Interviewer: The starting design is a nanobody against chicken RecQ-mediated genome instability protein 2.

Target: MAGEAASPPLKVLAAQLRAAGRGAGGTWRLSRTETGRAPLCLRAVWMQGTVLQVERGGGGSARLRDGSGHFTVLGVEDVPRGRPCLSAGKYVMVMGMVRACSPEPVLRAIKMTDLSENPVHEEMWGLEVEELHRVIP

Starting nanobody: EVQLVESGGGLVQPGGSLTLSCAASGFPVSSSSMAWYRQAPGKKRELVAAILRLGSIHYMDSVKGRFTISRDNAKNSVYLQMNSLRAEDTAVYYCARVDSGEEAYDSWGQGTLVTVSS

Computed backbone of the complex, before any changes:
Amino acid sequence: MAGEAASPPLKVLAAQLRAAGRGAGGTWRLSRTETGRAPLCLRAVWMQGTVLQVERGGGGSARLRDGSGHFTVLGVEDVPRGRPCLSAGKYVMVMGMVRACSPEPVLRAIKMTDLSENPVHEEMWGLEVEELHRVIP
Amino acid sequence: EVQLVESGGGLVQPGGSLTLSCAASGFPVSSSSMAWYRQAPGKKRELVAAILRLGSIHYMDSVKGRFTISRDNAKNSVYLQMNSLRAEDTAVYYCARVDSGEEAYDSWGQGTLVTVSS
């Protein structure tokens, strides 16, 4: 049924995405065996990070870092408010579709937001990710 | 219009207690992560305590066991109970709304001054 395509994006850190395994049908899964809970399906995700490197053209891409690791975002110029995020040093939020998890996660951007004006977003992000993962059945 | 109004700051002796209040309007406090930050003169603003949207609570290490954050949905308010105050707790304390869902939000109050001095 159509409900699977409408699942809300998960908040994740780069290290969690890098550790994801391959599921049936080409999906990615994040294991939660340490808490005895079912794996999380990773299709659309929210991530935040600092832009380290940018490449313009070809839809634009950026390599980012959060506190746990690195990830790459593709298609940044193709999404609303994406162009301002193509600058090293910016702290940004990305919603994207997972395209690869290892050796470094890769997302195709769907939404981007420049969060650089207020450092509180970076300070809170890890806490928000942890909270979400604890409460999802 | 989102507004956050802090109150309850003042002068207190070391070892004393204060309760800070943050009255919110324009959104329900239950719908966002809420935090207390502080900034001492010449220092960067630092996270003191947070109560996240789904109820998880976090404290910075130096205030654990002394400070308690709470949320009262009926009064649409967030509180910081500060016990066993020390000179290094002297700062302007800010209430903040932070949410990183569909649209990222941040909102700040004006701050309330806490001075711990003998």

How does it sit?

Designer: It lies along the target's helical stretch from V120 to V135. Framework and CDR residues surround target V120 and M124, CDR2 hydrogen-bonds to target E131, and CDR3 reaches the neighbouring strands. Numbering is sequential along each chain, not an antibody scheme. All structures and outcomes here are computed, with no measurements behind them.

Interviewer: In the first trial's CDR3, A104 rests on target L115, and D106 hydrogen-bonds to target N118 and H121. Should I prioritize A104->P/D106->E?

Designer: Yes, predicted binding rises, and this becomes the current lead. P104 adds contact with target M93, while E106 keeps the aspartate's partners. Proline may also steady the loop, but neither substitution is tested alone.

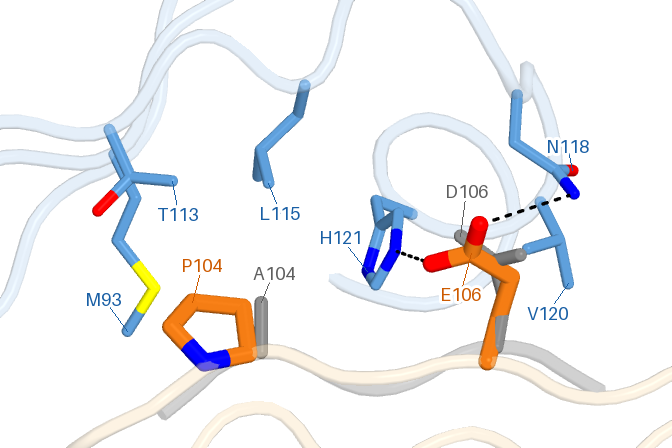
A104->P/D106->E near target M93, L115, N118 and H121, with old side chains gray, new ones orange and target residues blue. These views use one predicted model apiece and draw its polar contacts as dashes; the discussion ignores those that don't recur across predictions.

Interviewer: Binder H58, in CDR2, leans on target L127. Is H58->L a gain-of-affinity substitution?

Designer: No, it reduces predicted affinity. Leucine still meets L127, and small gains and losses elsewhere leave the cause unclear.

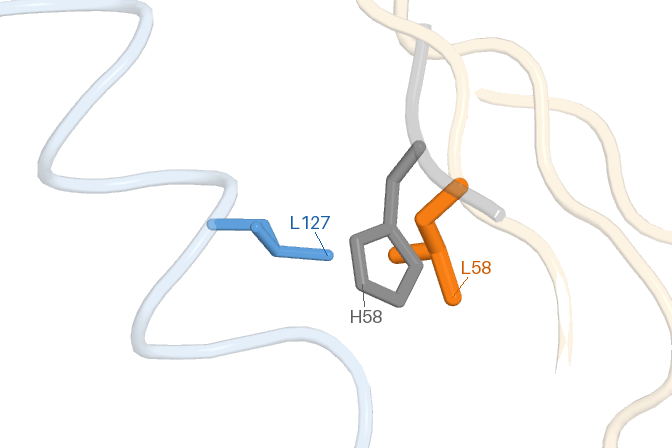
H58->L beside target L127.

Interviewer: V98, in CDR3, sits against target V120 and M124. Is V98->R an improvement over the current lead?

Designer: No, it is predicted to be a step backward. Arginine forms a salt bridge with target E128 but leaves V120, and binder Y37 loses its hold on target E123. The longer side chain may disturb the neighbouring fit.

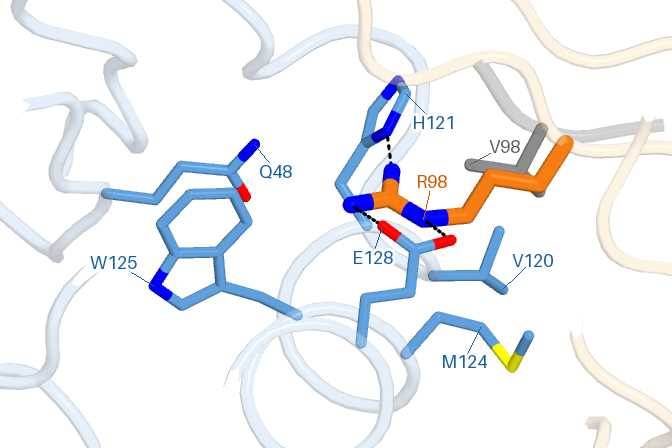
V98->R among target V120, H121, M124 and E128.

Interviewer: The current lead keeps that valine, and its CDR3 residue E102 touches target W46. Does V98->H/E102->I undermine what it does well?

Designer: Yes, modelled binding suffers. H98 hydrogen-bonds to target H121 and E128 but gives up V120, while I102 only grazes target W46 and K111. Either substitution could be responsible.

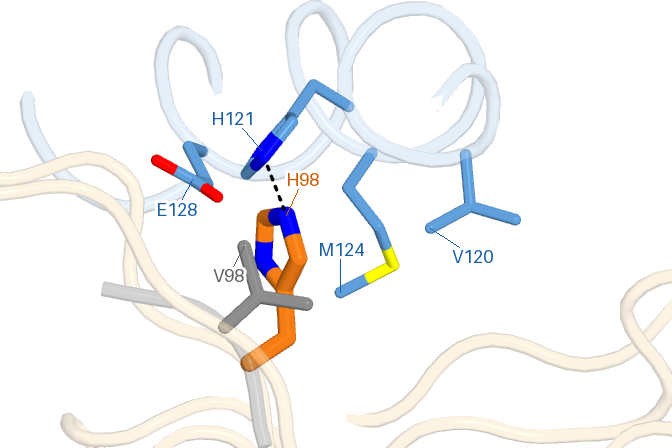
V98->H with target V120, H121, M124 and E128.

Interviewer: In CDR3, S100 touches target W125 and hydrogen-bonds to E128, while E106 bonds to target N118 and H121. Would S100->G/E106->Y hurt the binder's grip?

Designer: Yes, it is expected to weaken binding. Glycine's backbone bonds to target Q48 and E128, but the W125 contact goes. Tyrosine keeps the glutamate's packing without its hydrogen bonds. Both losses may matter.

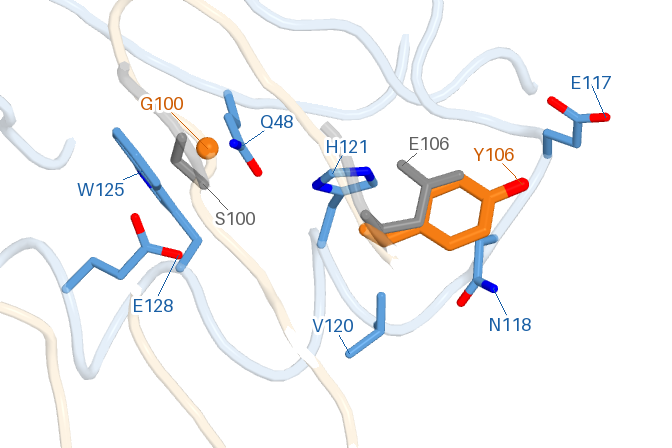
S100->G/E106->Y near target Q48, N118, H121, W125 and E128.

Interviewer: Back to binder V98, over target V120 and M124. Does V98->F make the association less stable?

Designer: Yes, computed stability falls. Phenylalanine keeps both contacts, but binder S100 loses target W125 and E128. The ring's bulk may push the loop out of place.

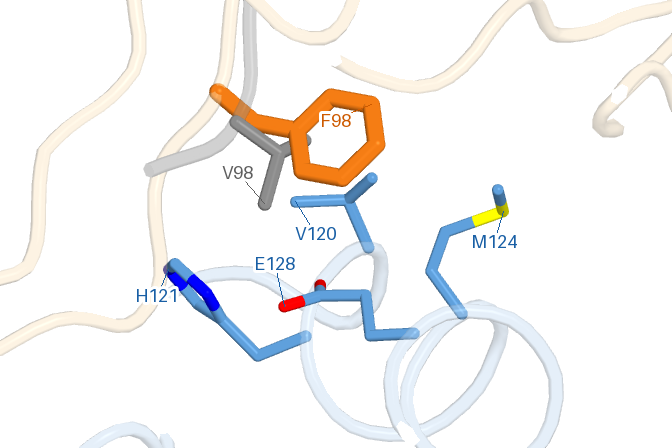
V98->F beside target V120 and M124.

Interviewer: S33, in CDR1, only brushes target M124 and E128. Should I prioritize S33->L?

Designer: No, deprioritize it; predicted binding falls. Leucine presses against both, but binder A50 loses target M124 and binder L52 loses target E128. It seems to displace existing contacts.

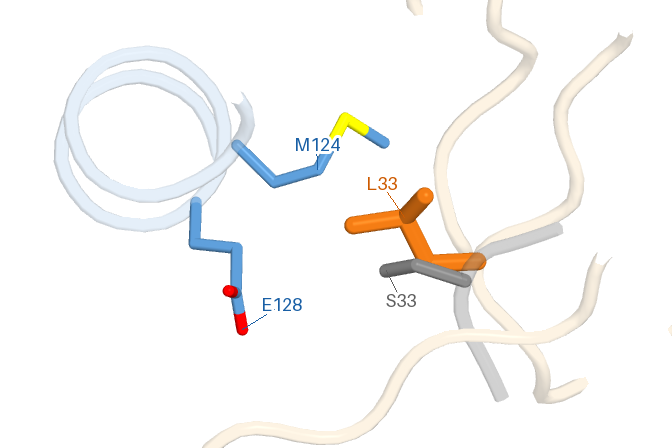
S33->L beside target M124 and E128.

Interviewer: In CDR3, G101 skims target W46 and M93, and Y105 skims target H121. Is G101->W/Y105->S a gain-of-affinity pair?

Designer: No, modelled affinity drops. Tryptophan reaches target K11, M93, L115 and E128, while S105 makes no lasting contact. The nanobody shifts, and its S100 loses target W125 and E128, which may outweigh the new packing.

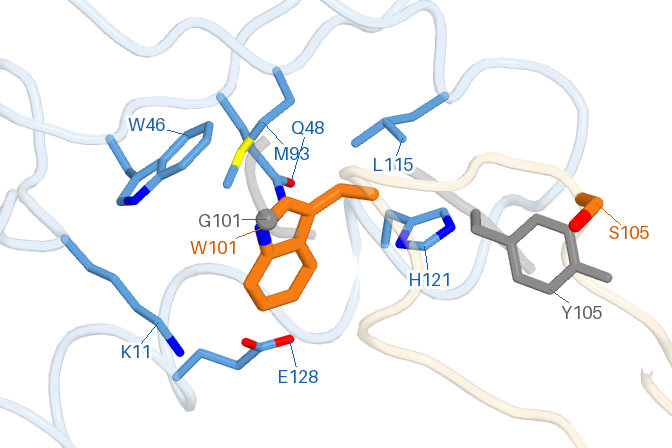
G101->W/Y105->S near target K11, M93, L115 and H121, with the old binder laid onto the new pose.

Interviewer: Binder V98 still covers target V120 and M124. Does V98->Y improve on the current lead?

Designer: No, the prediction is worse, although tyrosine keeps both contacts and hydrogen-bonds to target E128. Every larger residue tried here costs binder Y37 its packing against target E123, suggesting limited room.

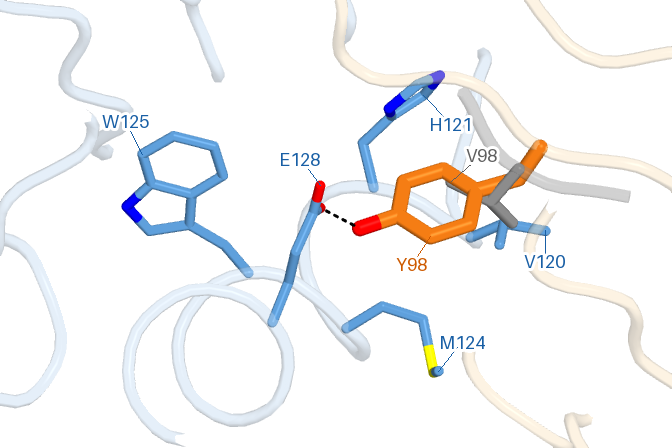
V98->Y among target V120, H121, M124 and E128.

Interviewer: Binder S100 meets target W125 and E128. Does S100->H undermine the current lead?

Designer: No, it builds on it, with stronger predicted binding, and is carried forward. Histidine hydrogen-bonds to target Q48, H121 and E128 and nestles against M93 and W125. Its ring can both donate and accept hydrogen bonds, which probably suits this partly polar pocket between helix and strands.

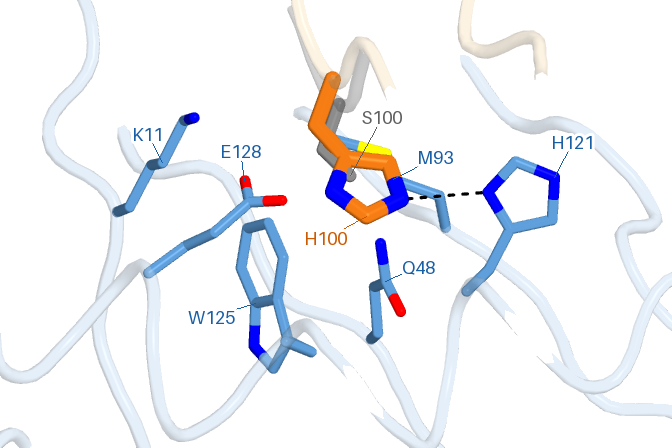
S100->H among target Q48, M93, H121, W125 and E128.

Interviewer: L54, in CDR2, lies against target E131, L132 and V135. Would L54->F hurt the grip?

Designer: No, it is predicted to improve it slightly, so it joins the current lead. Phenylalanine keeps E131 and V135, including a backbone hydrogen bond to E131, but drops L132. Binder S33 gains a bond to target E128. The contacts don't clearly explain this small gain.

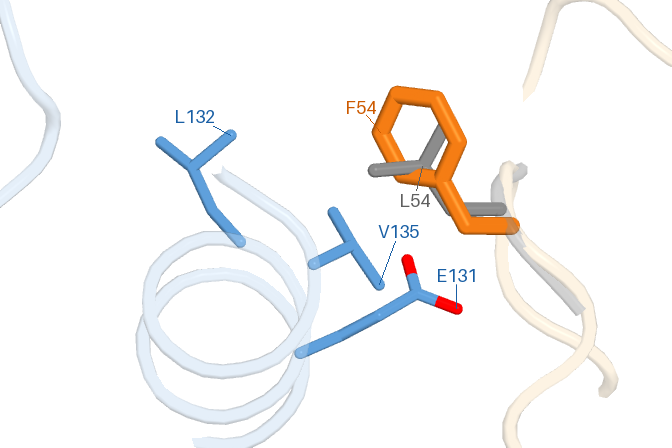
L54->F beside target E131, L132 and V135.

Interviewer: Binder H100 now fills that pocket by target Q48 and W125, and nearby binder E103 forms salt bridges with target R81 and K111. Does H100->K/E103->D make the association less stable?

Designer: Yes, far less stable in the prediction. Lysine pairs with target E128 but sits near the target's positive K11 and lacks histidine's hydrogen-bond network. The shorter aspartate loses both salt bridges. Both changes plausibly contribute.

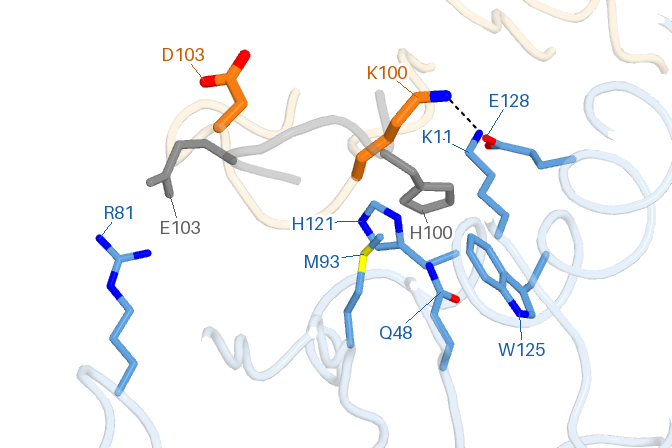
H100->K/E103->D near target K11, Q48, R81 and E128.

Interviewer: A50, in CDR2, touches target M124, and binder Y105 grazes target H121. Should I prioritize A50->L/Y105->S?

Designer: There is no particular reason to; predicted binding is about unchanged, and the current lead stays. Both new residues keep the old contacts, which may be why.

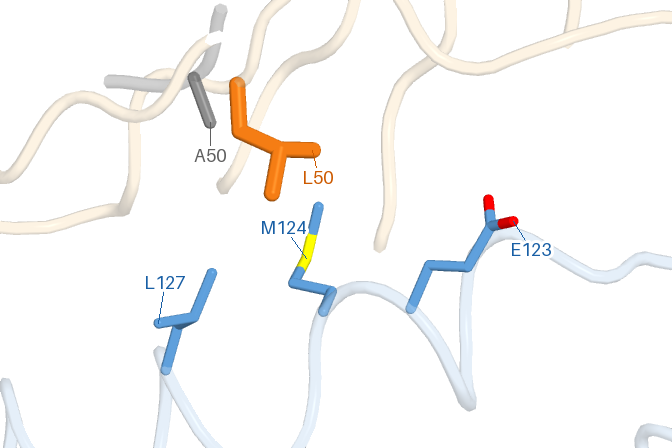
A50->L beside target E123, M124 and L127.

Interviewer: Binder H100 bonds to target Q48, H121 and E128. Is H100->D a gain-of-affinity substitution?

Designer: No, predicted affinity falls sharply. Aspartate hardly reaches the target, and binder Y37 and V98 both lose target V120. A short, negative side chain probably cannot fill the pocket and may be repelled by target E128.

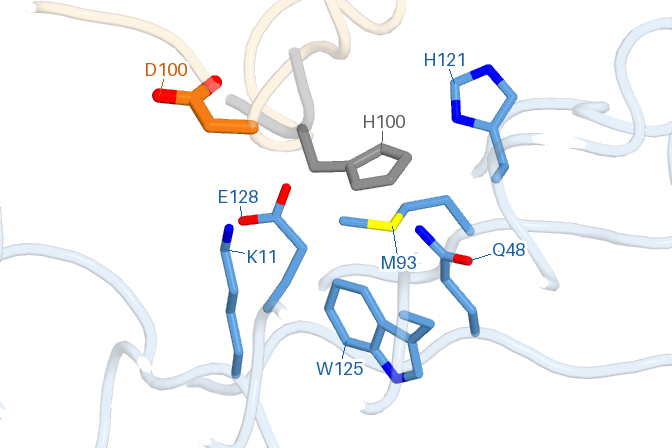
H100->D among target K11, Q48, M93 and E128.

Interviewer: Which design comes out best overall?

Designer: The one carrying L54->F/S100->H/A104->P/D106->E. It is predicted to bind far better than the start, with a confidently modelled interface.

Final nanobody: EVQLVESGGGLVQPGGSLTLSCAASGFPVSSSSMAWYRQAPGKKRELVAAILRFGSIHYMDSVKGRFTISRDNAKNSVYLQMNSLRAEDTAVYYCARVDHGEEPYESWGQGTLVTVSS

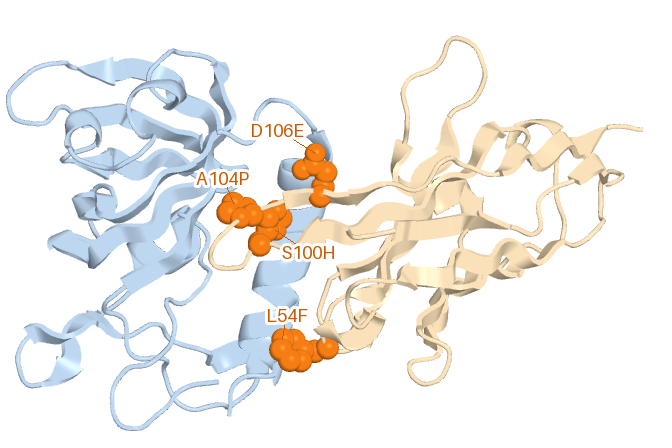
The whole final complex, with the target pale blue, the binder pale orange and side chains that differ from the start as orange spheres.

Interviewer: What does this target want from a binder?

Designer: The predictions most clearly favor histidine at binder position 100, linking target Q48, H121 and E128 while lying against M93 and W125. Around it, they favor P104 and E106 as a pair, and keeping E103 within reach of target R81 and K111.

Along the helix, they favor compact V98, with binder Y37, L47 and W108 helping cover target V120 and M124. CDR2 holds target E131 through backbone and S56 hydrogen bonds, with a slight preference for phenylalanine at binder position 54.

They argue against larger residues at binder position 98, leucine at 33 or 58, and aspartate at 100. Lysine or glycine at 100 and tryptophan at 101 also fare poorly, though only paired substitutions test them. On this surface, a side chain that gains contacts often costs its neighbours theirs.